# Designing a minibinder against nucleotide-binding protein Veis_3464

Target, Veis_3464: MPSFDTVCEANLVDVRNAVENTAKEIATRFDFKGTAASITIQEREITLIGDADFQLTQIEDVLRNKLTKRSVDVRFLDIGEVRKIGGDKVKQLLKVRSGIESELARKIQKLLKDSKLKVQGAIQEDKVRVTGAKRDDLQAAMALIRKEVTDVPLSFDNFRD

Starting binder: DRLMELIKDFAKEGIDYFLLVKSLARFVRRKLEKIKGLSKEEIKRRYKELAKKQIKLASKNIKDEKTKKEYKEFMKEKFDLFYNYFLEN

Here is the predicted structure of the unmutated complex.
């Protein structure tokens, strides 16, 4: 039976490399010298440190440029709240999205159900498998998902006939 | 012309003019979104204090005094511009 998987997966090697390149740029720029500006990554959690809220936004935009150069969609970044920490410094967590969360998966299922397309969406761990008898219905389902879900980067793979 | 001289002066201090404008616009949009439920007078008061503090912190390490003055003037003008743009559009 024809099917495809809807997935949300980032290349963590490319993400880690982008963070590394961001850290190198921050270390050499004169406008960051003498400040607490830093960026680190542990697994999928990116930590920004700075002397001011605006500095965190500057670091984020450097990171966004490095991610784009490596073809990593910046929507993979889940931007956390800015928190004050000791020493008049600020901290911000950016999390790298991985997988489709349950709430989004259910929204995709509902979207497909309400569309009246002859397809079914099955939630499988961190992805949504879409099945249908007709290839045209599957292509319409992909188009609908792309159109209606814009806040996270979704891709489609594992095409089966 | 005046813009090109500013870009050159910023570049000497390692400041990417276009990235700075982009970052400032994003920063202002996010800050205003967090306080949009307050009165217009309180939003303006908090925004002025925010701008003053951020300009001081961001200009602190600029070594060339001409560029430091240009940067402060630039930042003040952009904070005013973005305030009007994001709250009055």
């Amino acid at each position: 039976m024809p099917s495809f998987d809807t997935v949300c997966e980032a290349n963590l090697v490319d993400v880690r490399n982008a963070v590394e390149n961001t850290a190198k740029e921050i270390a050499t720029r004169f406008d960051f010298k003498g400040t607490a500006a830093s960026i680190t990554i542990q697994e999928r959690e990116i930590t920004l440190i700075g002397d001011a809220d605006f500095q965190l936004t500057q670091i984020e935009d450097v990171l966004r440029n490095k991610l784009t150069k490596r073809s990593v969609d910046v929507r993979f970044l889940d931007i956390g709240e800015v928190r004050k920490i000791g020493g008049d410094k600020v901290k911000q967590l950016l999390k790298v999205r991985s997988g489709i969360e349950s709430e989004l998966a259910r929204k995709i299922q509902k979207l497909l159900k309400d569309s009246k397309l002859k397809v079914q969406g099955a939630i499988q761990e961190d992805k949504v498998r879409v099945t249908g008898a007709k290839r045209d219905d599957l292509q319409a389902a992909m188009a609908l998902i792309r159109k209606e879900v814009t806040d996270v980067p979704l891709s489609f793979d594992n095409f089966r006939d | 012309d005046r813009l090109m001289e500013l870009i050159k002066d910023f570049a000497k201090e390692g400041i990417d003019y276009f990235l700075l404008v982009k970052s400032l616009a994003r920063f202002v949009r996010r800050k205003l979104e967090k306080i949009k439920g307050l009165s217009k007078e309180e939003i303006k008061r908090r925004y002025k204090e925010l701008a003053k503090k951020q300009i001081k912190l961001a200009s602190k390490n600029i070594k060339d005094e001409k560029t430091k003055k240009e940067y402060k003037e630039f930042m003040k003008e952009k904070f005013d511009l973005f305030y009007n743009y994001f709250l009055e559009n």

Every structure and binding outcome here is a computer prediction, not a laboratory measurement.

## Binder helix 2 and its flanks

Mutant 1 combines p.Glu13Tyr in binder helix 1 with p.Leu57Ile in helix 3. Glu13 grazes target Phe30 and Asp31; Leu57 rests on target Ala52. True or false: this mutant binds about as well as the incumbent, our best design so far?

Prediction: True, so the starting design stays. Tyr13 settles against target Phe30 and Ile57 adds target Asp51, without evident benefit.

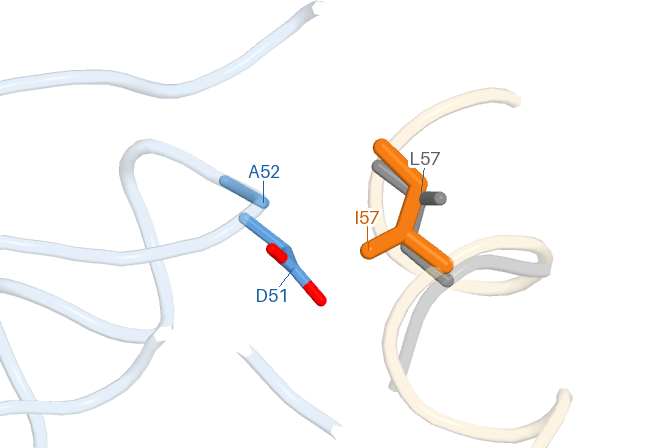
The p.Leu57Ile change beside target Asp51 and Ala52, with the old side chain gray, the new one orange and target residues blue. Each close-up shows one of several predicted models, with close polar atoms joined by dashes; the text counts only contacts that most of the models share.

Mutant 2 carries p.Lys31Leu and p.Gln54Asn. Binder Lys31 (helix 2) salt-bridges target Asp53, while binder Gln54 (helix 3) touches target Phe54 and hydrogen-bonds to its backbone. Would adopting it improve binding?

Prediction: No, a setback. Leu31 makes no lasting contact, and the shorter Asn54 still touches the target but loses the hydrogen bond. Either loss could be responsible.

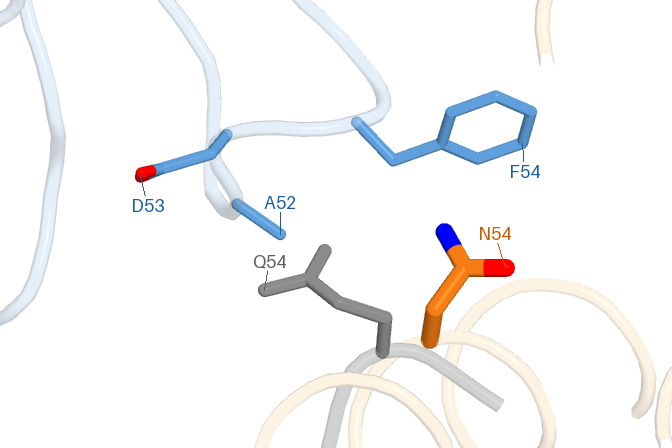
The p.Gln54Asn change beside target Ala52, Asp53 and Phe54.

Mutant 3 introduces p.Arg30His and p.Lys34Tyr in helix 2, where Arg30 salt-bridges target Glu60 and Lys34 target Glu81. Does this help or hurt binding?

Prediction: It hurts greatly, and no reliable complex emerges. Removing both positive charges probably leaves these acidic partners unpaired.

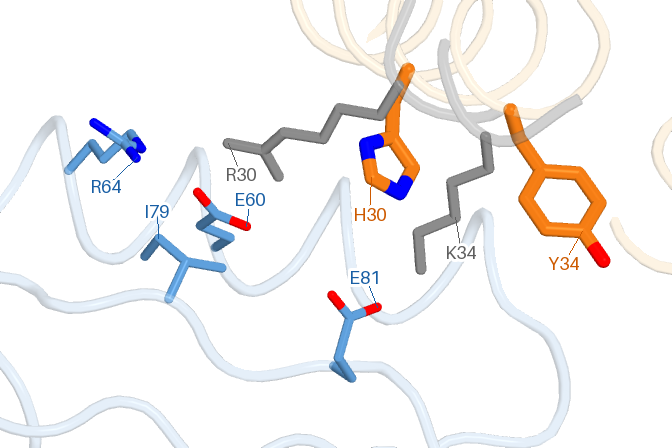
The p.Arg30His and p.Lys34Tyr changes near target Glu60, Arg64, Ile79 and Glu81.

Mutant 4 pairs p.Ile15Asn with p.Leu20Gly. Ile15, in a binder loop, leans on target Asp31; Leu20, in helix 2, meets target Phe54. True or false: binding stays about level?

Prediction: False; it is far worse, with no trustworthy placement. Both changes remove hydrophobic surface, and glycine may also loosen the helix.

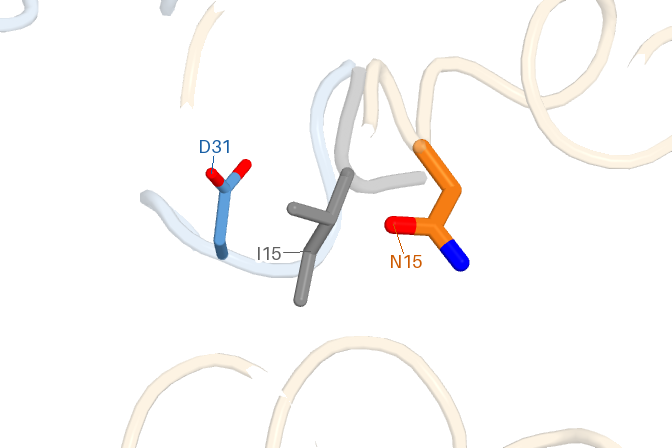
The p.Ile15Asn change beside target Asp31.

Mutant 5 has only p.Lys34Asp, replacing the lysine paired with target Glu81. Would it bind better than the incumbent?

Prediction: No, worse. Asp34 finds no steady partner, and binder Ile15 and Gln54 lose packing contacts. Facing a glutamate, this position apparently prefers positive charge.

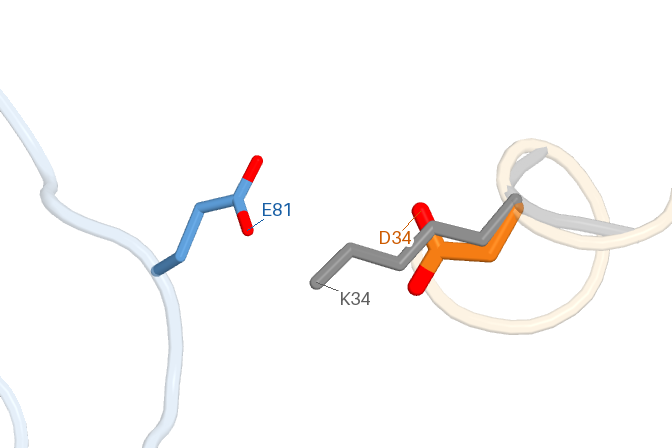
The p.Lys34Asp change near target Glu81.

## Along the target helix

Mutant 6, p.Gln54Ile, replaces the binder glutamine that hydrogen-bonds to the backbone of target Phe54. Does it help or hurt?

Prediction: It hurts badly, leaving the binding mode uncertain. Isoleucine's side chain cannot hydrogen-bond, which suggests that hydrophobic contact alone is insufficient here.

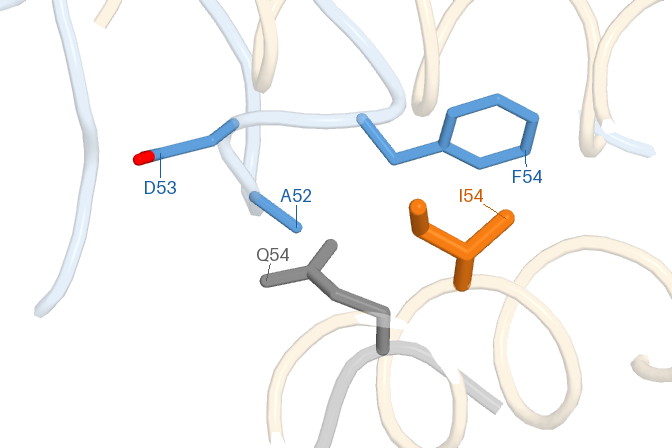
The p.Gln54Ile mutant laid onto the incumbent's pose, with target Ala52, Asp53 and Phe54.

Mutant 7 combines p.Gly14Ala and p.Leu19Lys. The binder's loop residue Gly14 skims target Arg29, Phe30 and Asp31; Leu19, in helix 2, lies against target Asp61. True or false: mutant and incumbent bind about equally?

Prediction: False; the mutant binds worse. Ala14 has no steady contact, Lys19 pairs with target Glu25 near the like-charged Arg29, and the binder shifts. New contacts form, but binder Lys34 loses target Glu81, among other losses. The new salt bridge may come at the expense of the original fit.

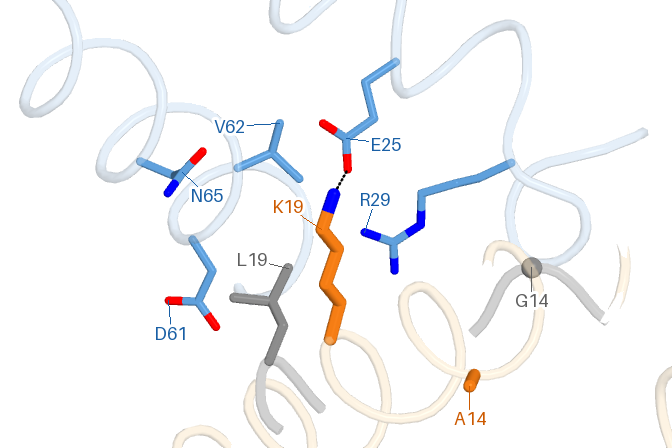
The p.Leu19Lys and p.Gly14Ala changes with target Glu25, Arg29, Asp61, Val62 and Asn65.

Mutant 8, p.Phe27Tyr, alters a helix 2 ring that sits against target Asp53, Phe54 and Thr57. Would switching to it improve binding?

Prediction: No, it is a sideways move, and the incumbent stays. Tyr27 keeps the same partners, so the ring probably does the work and the hydroxyl adds little.

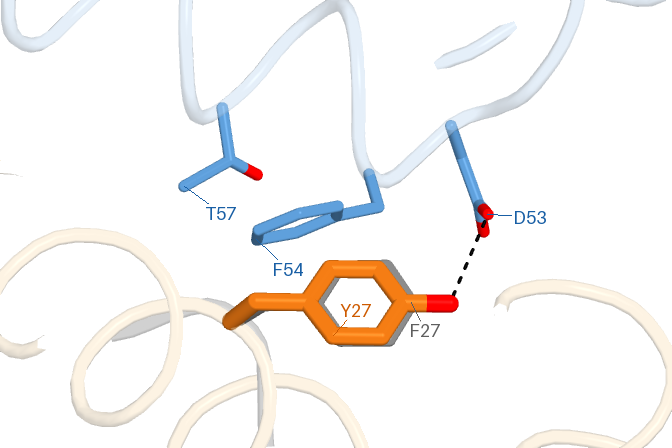
The p.Phe27Tyr change against target Asp53, Phe54 and Thr57.

Mutant 9 is p.Arg26Gln. In helix 2, Arg26 salt-bridges target Asp61 and touches target Thr57 and the like-charged Arg64. Does the change help or hurt?

Prediction: It hurts severely. Gln26 only brushes these residues and target Glu60. The lost salt bridge and packing seem to outweigh any relief from repulsion.

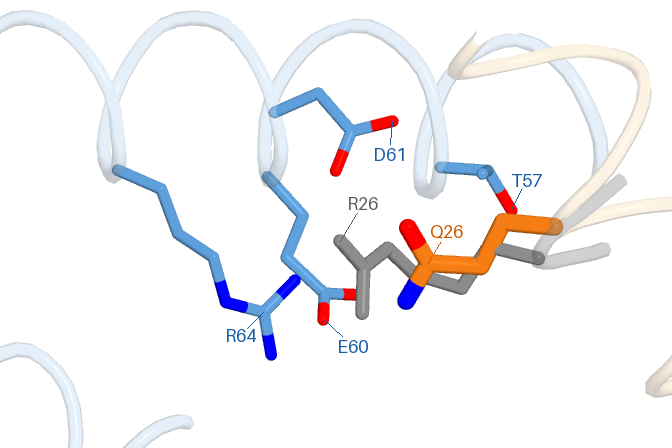
The p.Arg26Gln change near target Thr57, Glu60, Asp61 and Arg64.

Mutant 10, p.Gln54Glu, changes the binder's contact with the backbone of target Phe54 from an amide to an acid. True or false: binding is about the same?

Prediction: False; it improves, and this mutant becomes the incumbent. Glu54 keeps the hydrogen bond and packing despite nearby target Asp53, although binder Ile15 loses its packing on target Asp31. A carboxylate may accept hydrogen bonds better from the exposed backbone NH groups where the target helix begins.

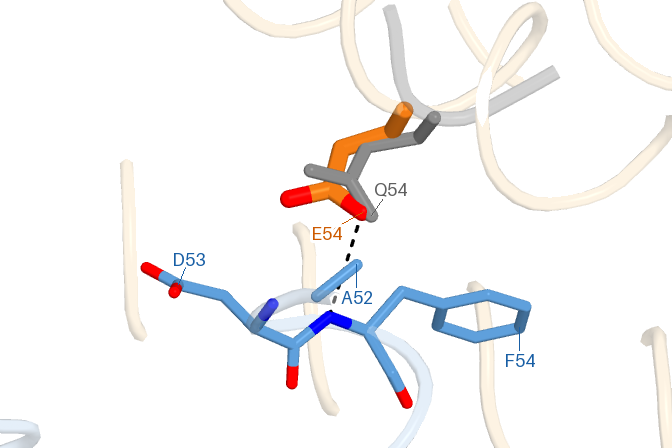
The p.Gln54Glu change beside target Ala52, Asp53 and Phe54.

## Around target Phe54

Mutant 11 adds p.Phe27Arg and p.Arg30Asn. Binder Phe27 covers target Asp53, Phe54 and Thr57, and binder Arg30 pairs with target Glu60. Would it improve on the new incumbent?

Prediction: No, it is a major setback, with no dependable docking. An aromatic ring and a salt-bridging charge disappear together, so their costs cannot be separated.

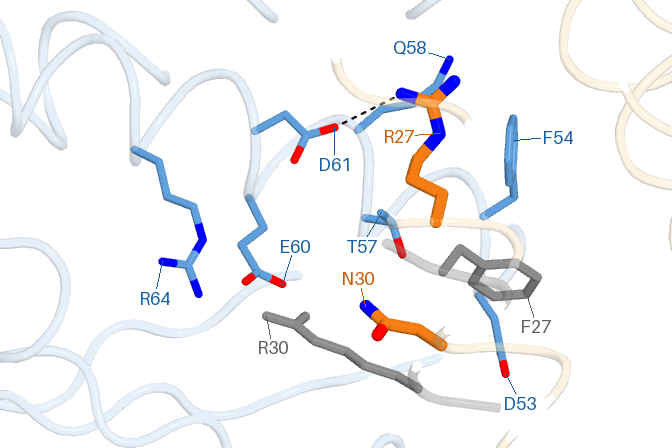
The p.Phe27Arg and p.Arg30Asn changes along the target helix from Asp53 to Arg64.

Mutant 12, p.Glu54Met, replaces the binder glutamate hydrogen-bonded to the backbone of target Phe54. Does it help or hurt?

Prediction: It hurts greatly, and the complex is uncertain. Methionine has the length but is a poor hydrogen-bond acceptor. Together with the asparagine and isoleucine results, this suggests a need for both reach and polarity.

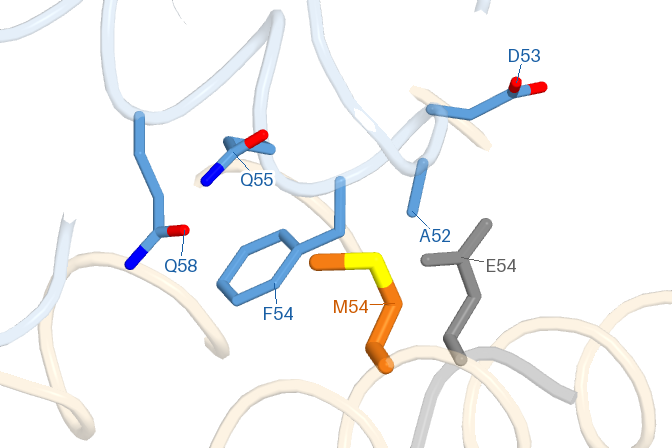
The p.Glu54Met mutant laid onto the incumbent's pose, with target Ala52, Asp53, Phe54, Gln55 and Gln58.

Mutant 13 carries p.Leu20Pro and p.Ser23Arg in helix 2. Both original residues touch target Phe54; Ser23 also meets target Gln58 and hydrogen-bonds to target Asp61. True or false: binding holds steady?

Prediction: False; it is far worse, without a credible binding mode. Proline may distort the helix, and arginine may overfill the serine's space.

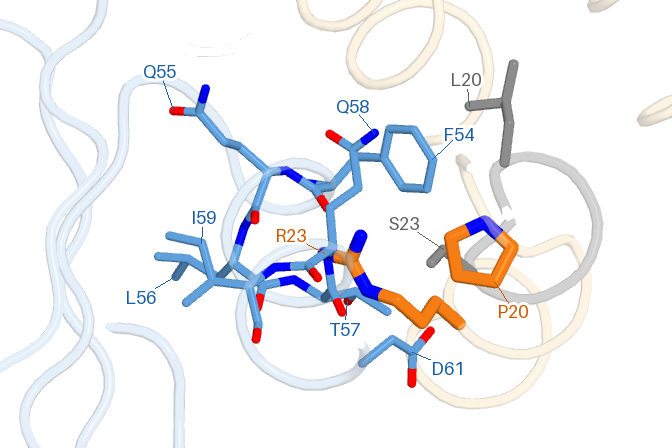
The p.Ser23Arg and p.Leu20Pro mutant laid onto the incumbent's pose, with target Phe54, Thr57, Gln58 and Asp61.

## The target's Phe30 loop and the neighbouring helix

Mutant 14 combines p.Glu13Thr and p.Ser23Leu. In the incumbent, Glu13 rests on target Phe30, and Ser23 hydrogen-bonds to target Asp61. Would adopting it improve binding?

Prediction: No, binding falls sharply and the placement is unreliable. Leucine, like arginine, may be too bulky at binder position 23, though neither is tested alone.

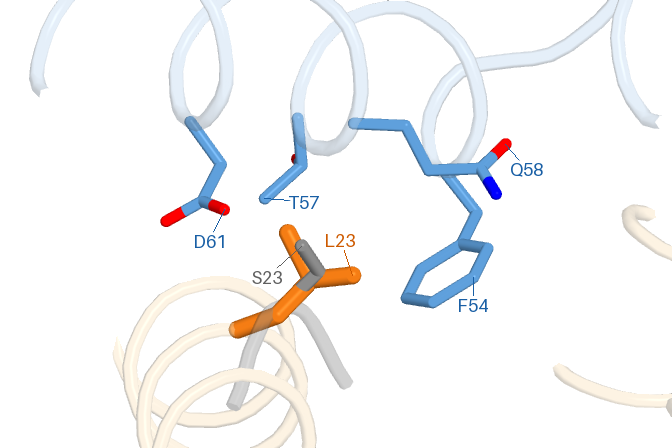
The p.Ser23Leu change near target Phe54, Thr57, Gln58 and Asp61.

Mutant 15 introduces p.Gly14Arg and p.Met75Lys. Binder Gly14 grazes target Phe30 and Asp31; Met75, in helix 4, contacts target Phe54. Does the pair help or hurt?

Prediction: It hurts badly, and no convincing complex forms. Arginine could crowd the loop, while lysine could bury a charge against the target's ring.

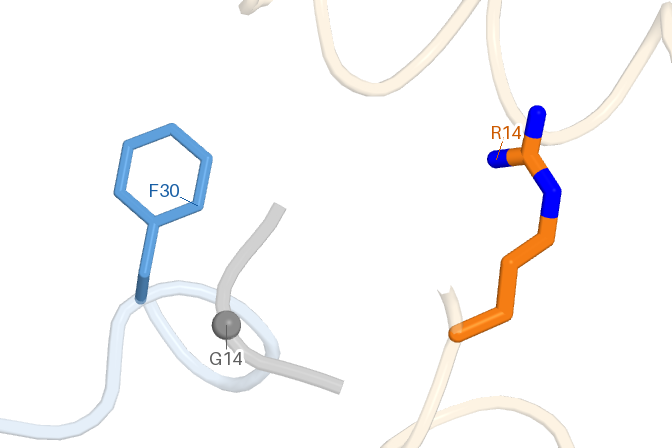
The p.Gly14Arg mutant laid onto the incumbent's pose, beside target Phe30.

Mutant 16 pairs p.Leu19His with p.Arg26Tyr. Binder Leu19 now just brushes target Asn65, while binder Arg26 salt-bridges target Asp61. True or false: mutant and incumbent bind about equally?

Prediction: False; the mutant is much weaker. His19 makes no lasting contact, Tyr26 touches only target Thr57, and binder Ser23 loses its hydrogen bond to target Asp61. As with glutamine at position 26, losing the salt bridge is a likely contributor.

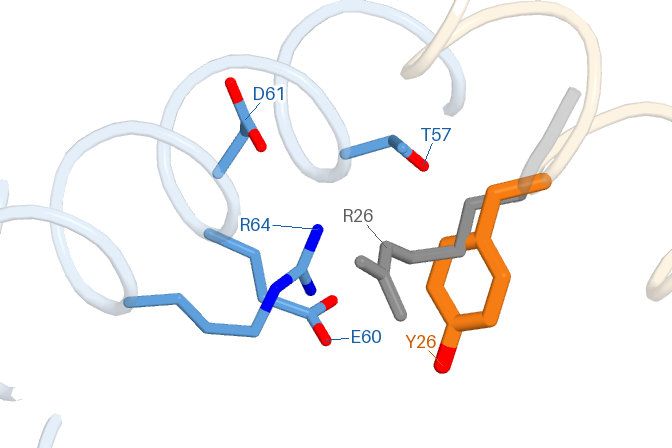
The p.Arg26Tyr change near target Thr57, Glu60, Asp61 and Arg64.

Mutant 17 combines p.Leu19Phe and p.Thr67Leu. Binder Leu19 lightly touches target Asn65; Thr67, in helix 4, has no steady partner. Would it improve on the incumbent?

Prediction: Yes, and it becomes the incumbent. Phe19 spreads across target Asp61, Val62 and Asn65, while Leu67 reaches target Phe30. Larger hydrophobic side chains probably fill spare room, though neither change can be credited alone.

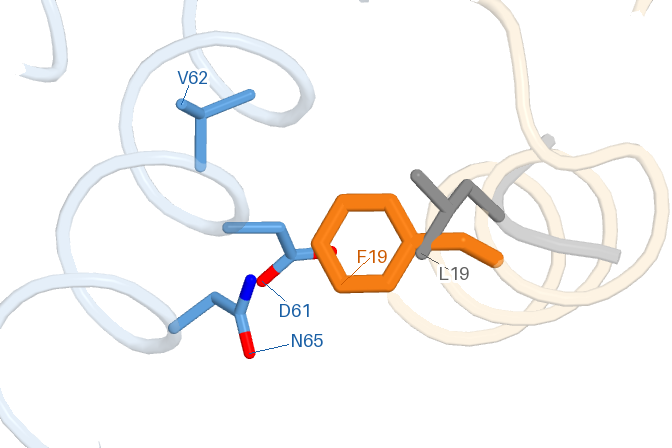
The p.Leu19Phe change against target Asp61, Val62 and Asn65.

## What the target wants from a binder

The best design carries p.Leu19Phe, p.Gln54Glu and p.Thr67Leu. Its interface is modelled with confidence, and it is predicted to bind better than the starting design.

Final binder: DRLMELIKDFAKEGIDYFFLVKSLARFVRRKLEKIKGLSKEEIKRRYKELAKKEIKLASKNIKDEKLKKEYKEFMKEKFDLFYNYFLEN

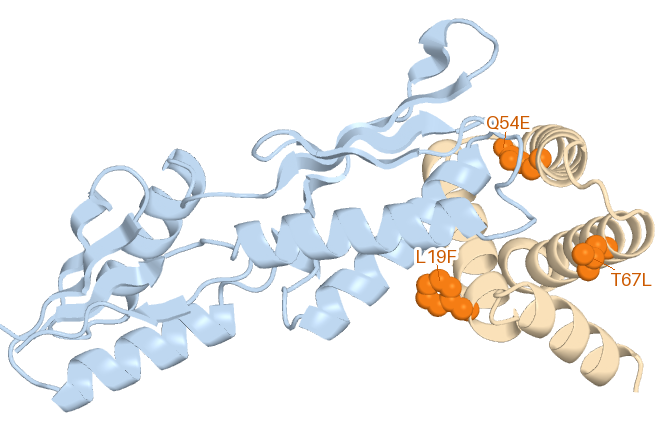
The final complex, with the target pale blue, the binder pale orange and side chains that differ from the start as orange spheres.

The predictions favor hydrophobic cover for two target rings. Target Phe54 meets binder Leu20, Leu24, Phe27 and Met75, with tyrosine also acceptable at 27. Target Phe30 meets binder Phe10, Ile15, Ile62, Leu67 and Tyr71. Nearby, binder Phe19 covers target Val62.

They also favor positive charges along binder helix 2: Arg26, Arg30, Lys31 and Lys34 pair with target Asp61, Glu60, Asp53 and Glu81, respectively. The evidence is clearest for positions 26 and 34, each changed alone. Binder position 54 does best with glutamate, which hydrogen-bonds to the target backbone, and position 23 appears to suit the small, polar serine.

The predictions argue against removing those positive charges or making binder position 54 hydrophobic. Less certainly, since these come from paired changes, they discourage bulk at 23, glycine or proline at 20, and charged replacements at 19, 27 and 75.